A cysteine, the first of a Cys-X-X-Cys motif, marked the binding site on the target, an Spx/MgsR family RNA polymerase-binding regulatory protein from Carnobacteriaceae. All structures and binding effects described here were predicted by computation, and none was measured.

Target sequence: MQVYTHPTCSTCKRALKWLDTHHIAYQSVDIRQQAPSSEFFIQQVEKGVPLTKMMNTSGQLYRELGLKEKVKDMTHEQIAHLLSTEGMLVKRPVMICGDRVSFGANETILEEVWLT

Starting minibinder, 93 residues: NLEREIDIEVDQYIENNPDDDQFVDDVLDIYYLGIRRRQRQQGQQDQQLLQQVQQQAEQVKKEFEKKLDEIYKLSFAERVRLLARRLHRRLFQ

Computed backbone of the complex, before any changes:
């Protein structure tokens, strides 16, 4: 399992503790240094994952960039590129193992994706 | 009581974390997990209640997100406490 986080992310710290409690091995990547690829995000959109589950829509960067309005006029390729280059716009952490993917640290979602 | 436990967790969240831009989801999780924990301690697993809590919390998040420009003029502690007050009103009244 690969987990995209950053050092001061409280959401990520809670999620990593959840993985440790469930004895799930992982490698962490600093999302500010290396976000998931634009191809990864395009694949999630093609699977039907809503943008609101992948983006930190309550975040300061999202607000400062005016993305609530701008995303209406962006293609999926443009959004995927933006997320791959601005990891702080991504809803963290991102957990990836093969075809299984989760965004954020909601324990109900984590249980559904990783424990079933 | 559950409401006091959650108030303590919100205060600890503010004290122990830097200004985090995912605070909305973090605070929603504090409330959801607190309610779920109380249900498990009482030997209950009312999935309809937990679904209603999730739906109500999501509504508060959407209302909160409509005012982000004003909200980010506040300090981190003020933003978290404002959100917590709205969640408290929605979930415990």

At the outset, a binder loop met target Ser10, Thr11, Asn56 and Arg92. The binder's second helix reached target Arg14, Glu107 and Glu111, while its third lay along the target from Thr57 to Arg63. Each variant was made from, and compared with, the best design so far, called the parent sequence.

## Variant 1: E65Y

In the model, E65Y appeared to leave the binder far worse at binding. Glu65, in its third helix, had fitted against target Thr57 and Ser58 and hydrogen-bonded to both. The variant could not be placed reliably, perhaps because a ring was too bulky for this polar spot.

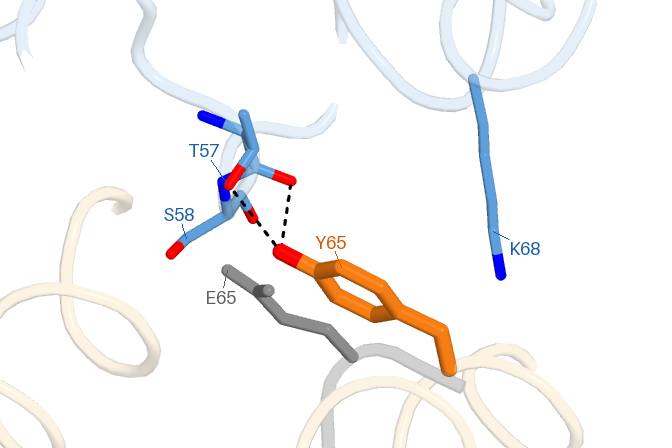
E65Y near target Thr57, Ser58 and Lys68, with the old side chain gray, the new one orange and target residues blue. Here and below, any dashes link polar atoms that lie close in one sampled model; the text goes by what most predictions agree on, which may be fewer bonds.

## Variant 2: N17G+Y72A

Predicted binding after N17G+Y72A was greatly reduced. Binder Asn17 had touched target Ser10 from the loop, while third-helix Tyr72 had covered target Gly59, Gln60 and Arg63 and hydrogen-bonded to the nearby backbone. No dependable complex emerged, and either truncation could have been responsible.

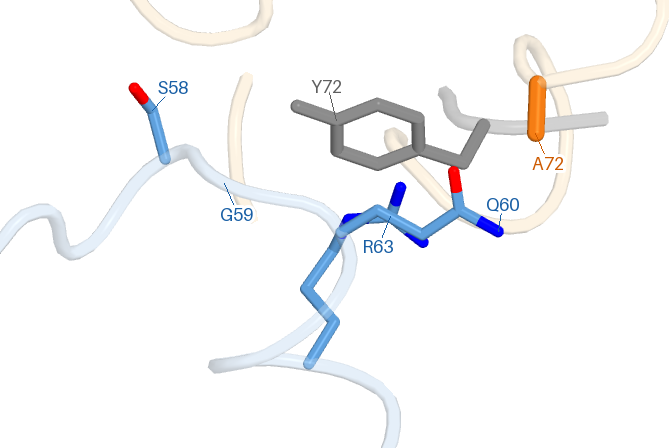
Y72A beside target Ser58, Gly59, Gln60 and Arg63.

## Variant 3: E3L+R40K

Under E3L+R40K, computed affinity moved upward, and both swaps entered the parent sequence. Position 3, in the binder's first helix, held no lasting target contact before or after. Second-helix Arg40 had only grazed target Glu111, and lysine found no regular partner. The contacts did not explain the gain.

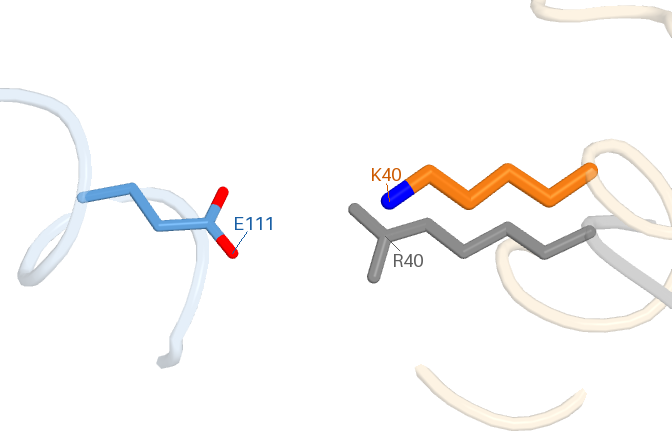
R40K with target Glu111.

## Variant 4: Y32R

When Y32R was introduced, modelled binding was essentially unchanged, and the swap was not kept. Second-helix Tyr32 had hydrogen-bonded to target Thr108, whereas arginine merely brushed target Asn106. Binder Asp29 also lost its hydrogen bond to Asn106, so neither bond seemed indispensable in this setting.

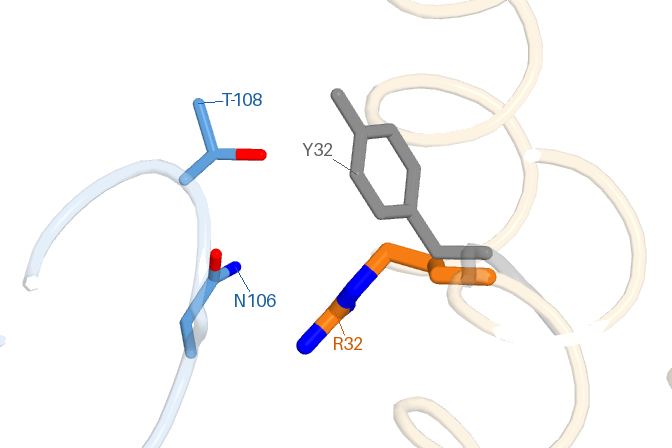
Y32R near target Asn106 and Thr108.

## Variant 5: D19Y+R86E

With D19Y+R86E, the complex was expected to form less readily, and the pair was dropped. Neither loop position 19 nor fourth-helix position 86 engaged the target steadily in either form. Binder Gln22 gained contact with target Asn56, which left the decline unexplained.

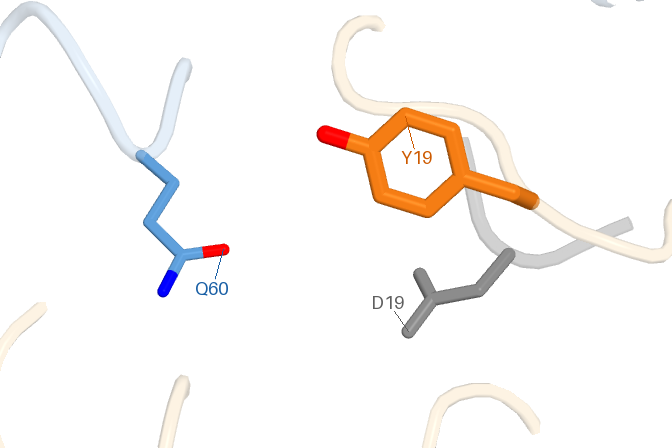
D19Y with target Gln60.

## Variant 6: L33R

Checked in silico, L33R looked like an upgrade, and it joined the parent sequence. Like leucine, the second-helix arginine rested against target Glu107, though it also came near the like charge of target Arg14. Binder Asp29 now pressed against Arg14, while hydrogen bonds from binder Asp29 to target Asn106 and binder Arg36 to target Thr108 disappeared. A positive charge beside Glu107 plausibly outweighed the costs.

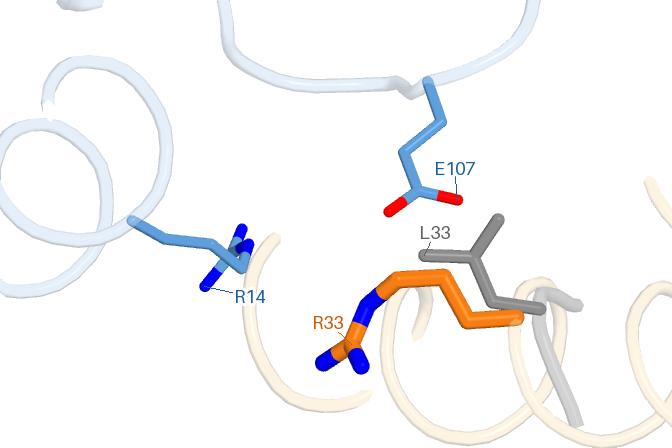
L33R with target Arg14 and Glu107.

## Variant 7: P18G+D29N

P18G+D29N appeared to make the modelled binder worse and was set aside. Loop Pro18 had skimmed target Thr8, Ser10 and Lys13, which glycine did not. In the second helix, Asn29 lay against target Asn106, giving up the aspartate's salt bridge to target Arg14. Binder Asp26 lost its bridge to Arg14 too, and binder Tyr32 left target Thr108. Lost charge pairing, a looser loop or both may have contributed.

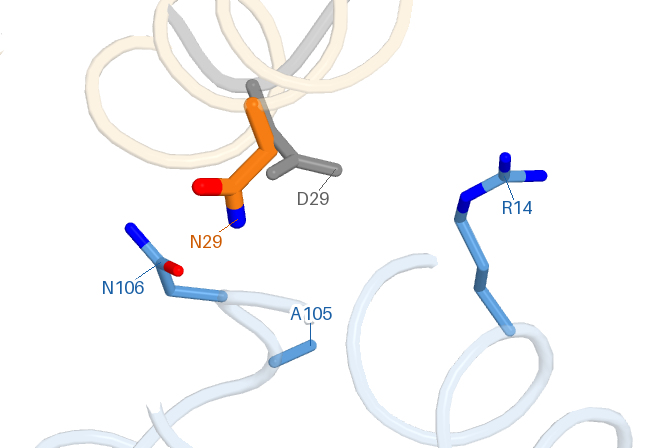
D29N among target Arg14, Ala105 and Asn106.

## Variant 8: Q22Y+D26Q

After Q22Y+D26Q, predicted binding fell sharply, and the parent sequence stood. In the binder loop, tyrosine kept Gln22's hydrogen bond to the backbone of target Arg92 but lost the one to target Thr11. Second-helix Gln26 still bonded to Thr11, but offered target Arg14 a neutral hydrogen bond in place of a salt bridge. That lost charge was a likely cost, although the added ring could also have hurt.

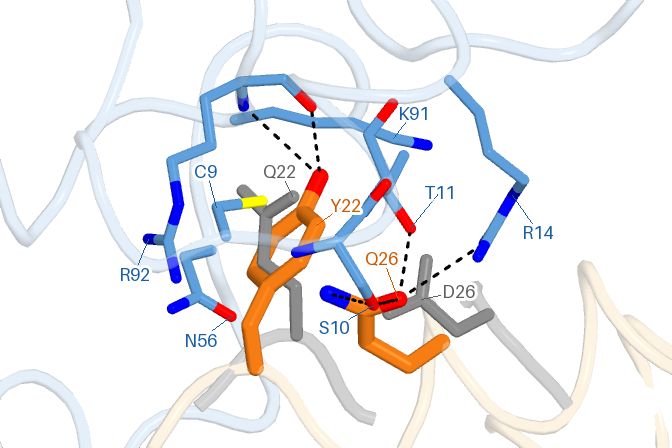
Q22Y+D26Q with target Thr11, Arg14, Asn56, Lys91 and Arg92.

## Variant 9: Y32H+E65A

Under Y32H+E65A, computed affinity moved steeply downward, and neither swap was retained. Binder His32 scarcely reached target Thr108, the tyrosine's former partner, and binder Ala65 gave up the hydrogen bonds to target Thr57 and Ser58. Since Y32R had been tolerated, position 65 was the likelier cause, though histidine was not tested alone.

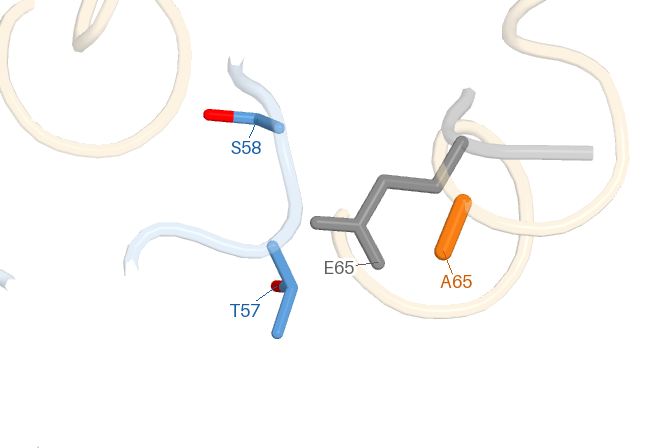
E65A beside target Thr57 and Ser58.

## Variant 10: D29E

Introducing D29E left predicted binding about the same, and the parent sequence kept aspartate. The longer acid still touched target Arg14 but traded the salt bridge for hydrogen bonds to target Asn106 and the Glu107 backbone. The exchange seemed roughly even.

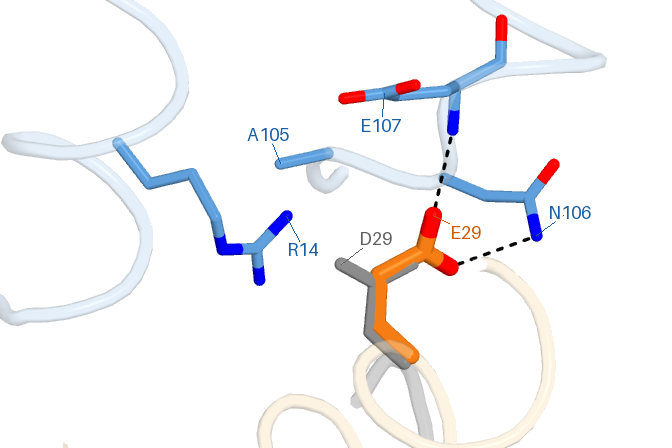
D29E among target Arg14, Ala105, Asn106 and Glu107.

## Variant 11: D26E+E65S

With D26E+E65S, the complex was predicted to form about as readily, and the pair was not adopted. Binder Glu26 preserved the hydrogen bond to target Thr11 and the salt bridge to target Arg14. Binder Ser65 lost target Ser58 but still hydrogen-bonded to Thr57. Each swap may have conserved the chemistry that mattered, or their effects may have cancelled.

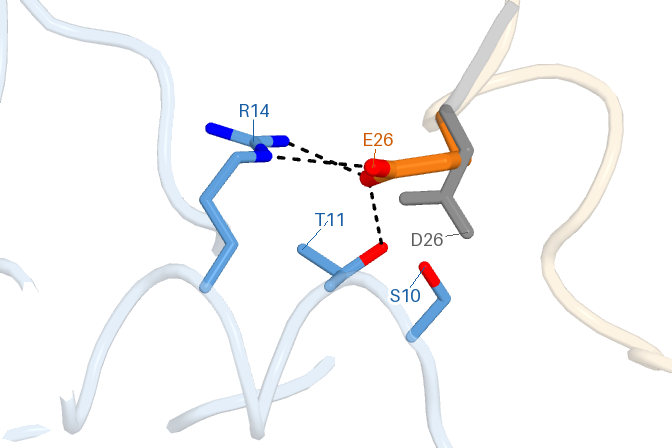
D26E near target Ser10, Thr11 and Arg14.

## Variant 12: Y13F+R36A

In silico, Y13F+R36A looked like a major downgrade and was discarded. First-helix Phe13 sat more firmly against target Ser10 than tyrosine had. In the second helix, alanine removed Arg36's salt bridges to target Glu107 and Glu111, and binder Tyr32 eased away from target Thr108. The lost bridges were the more probable cause.

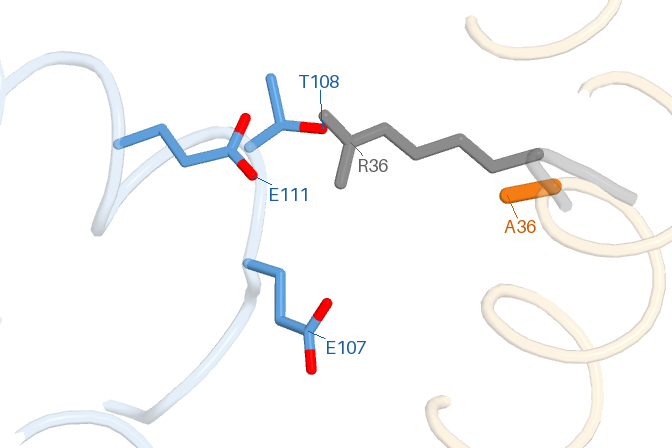
R36A with target Glu107, Thr108 and Glu111.

## Variant 13: D20R

In the model, D20R appeared to weaken binding, so it was not kept. Loop Asp20 had lightly touched the target around Cys9 and Arg92, while arginine held no steady contact. Binder Asp19 took over the salt bridge to Arg92 from binder Asp21, and the loop lost contacts with target Ser10 and Thr11. The charge reversal seemed to reorganize the loop unfavorably.

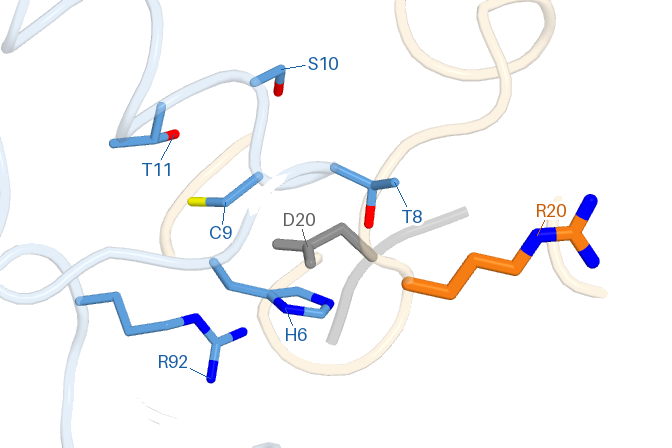
D20R near target His6, Thr8, Cys9, Ser10, Thr11 and Arg92.

## Variant 14: Y13T+R33P

Computed binding after Y13T+R33P was much reduced, and the parent sequence stood. Binder Tyr13 had grazed target Ser10, and binder Arg33 had leaned on target Glu107. The variant's placement was too uncertain to give contacts, but proline, lacking a backbone amide hydrogen, may have disrupted the second helix.

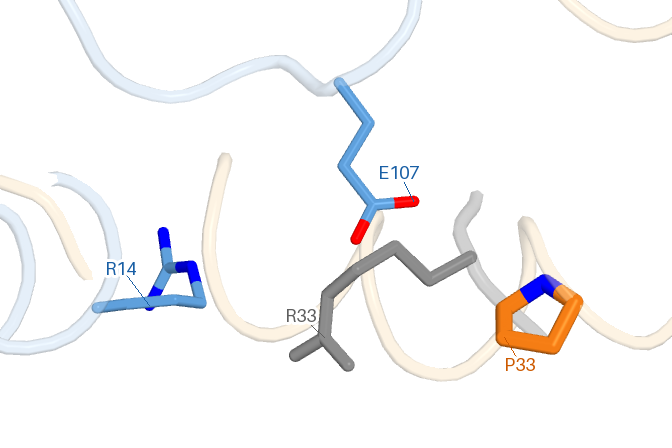
R33P laid onto the parent sequence's pose, with target Arg14 and Glu107.

## Variant 15: D25Q+R33L

Under D25Q+R33L, predicted affinity dropped a long way, and both swaps were rejected. Second-helix position 25 made only glancing contact with target Lys91 in either form. Binder Leu33 still met target Glu107, now without a complementary charge, and binder Tyr32 loosened from target Thr108. Undoing L33R probably explained part of the fall, and neutralizing an acid near Lys91 may have added to it.

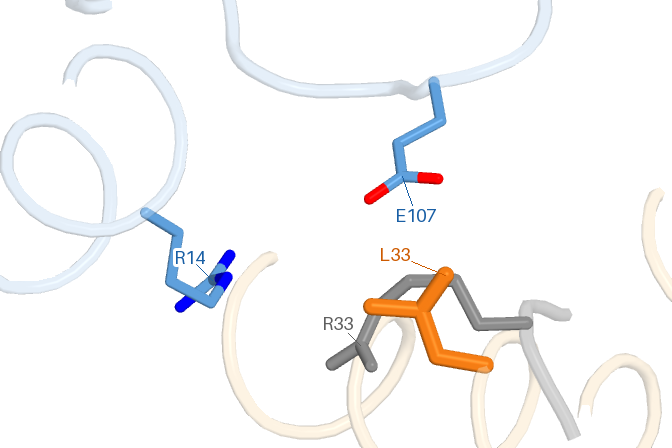
R33L with target Arg14 and Glu107.

## Variant 16: N17Q

When N17Q was introduced, modelled binding weakened, and asparagine stayed. Loop Asn17 had nestled against target Ser10 and hydrogen-bonded to it, whereas glutamine made no lasting contact. As both carry an amide, the extra methylene presumably spoiled the geometry.

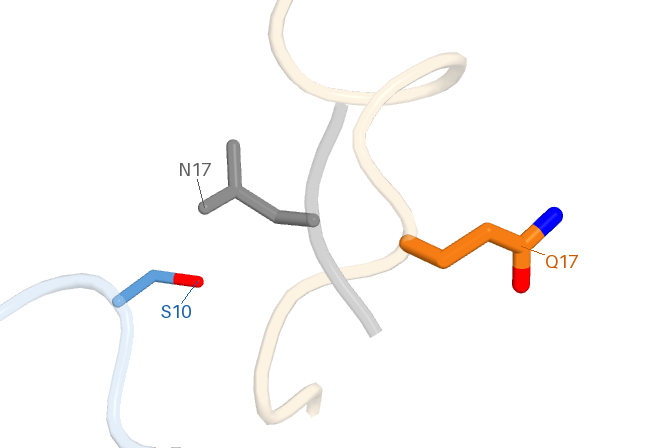
N17Q beside target Ser10.

## Variant 17: D21S+R36V

With D21S+R36V, the complex was expected to form far less readily, and the pair was dropped. Loop Ser21 kept the hydrogen bonds to target Asn56 but lost the contact with target Gly59 and the salt bridge to Arg92, which binder Asp20 picked up. Binder Val36 abandoned target Glu107 and Glu111, and binder Asp26 lost its bridge to target Arg14. The result echoed Y13F+R36A, again without isolating position 36.

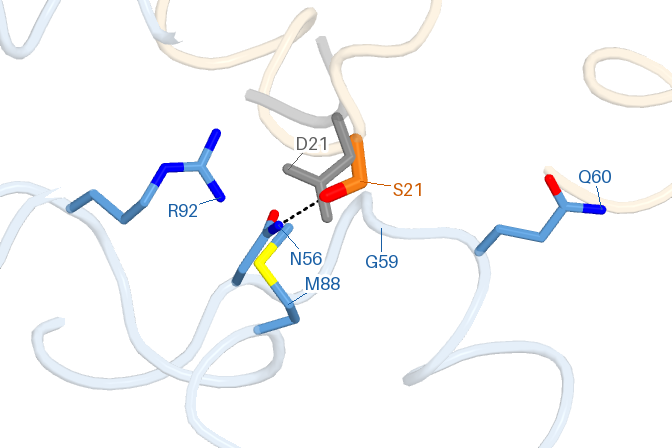
D21S among target Asn56, Gly59, Gln60, Met88 and Arg92.

## What the predictions favored

The best design carried E3L+R40K+L33R. It was predicted to bind far better than the start, with a confidently modelled interface.

Final sequence: NLLREIDIEVDQYIENNPDDDQFVDDVLDIYYRGIRRRQKQQGQQDQQLLQQVQQQAEQVKKEFEKKLDEIYKLSFAERVRLLARRLHRRLFQ

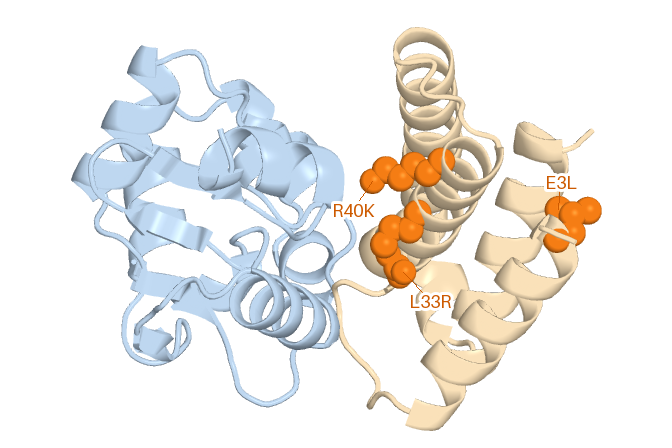
The whole final complex, with the target pale blue, the binder pale orange and side chains that differ from the start as orange spheres.

The predictions favored a second helix whose charges complemented the target's: acids at binder positions 26 and 29 near target Arg14, and arginines at 33 and 36 facing the target's Glu107 and Glu111 patch. Either acid length appeared acceptable, and binder position 32 took tyrosine or arginine. Binder Leu3 and Lys40 helped as a pair, for no evident reason.

In the binder loop, the favored arrangement had a short amide at 17 for target Ser10, aspartate at 20 and 21 near target Arg92, and glutamine at 22 for target Thr11. In the third helix, it had a nonaromatic hydrogen-bonding side chain at 65 for target Thr57, and tyrosine at 72 over target Gly59 and Gln60.

Single swaps argued against tyrosine at binder position 65, arginine at 20 and a longer amide at 17. Less certainly, since the evidence came from paired swaps, the predictions disfavored neutralizing positions 21, 25, 26, 29 or 36, trimming 65 or 72 to alanine, placing a ring at 22, or putting proline in the second helix.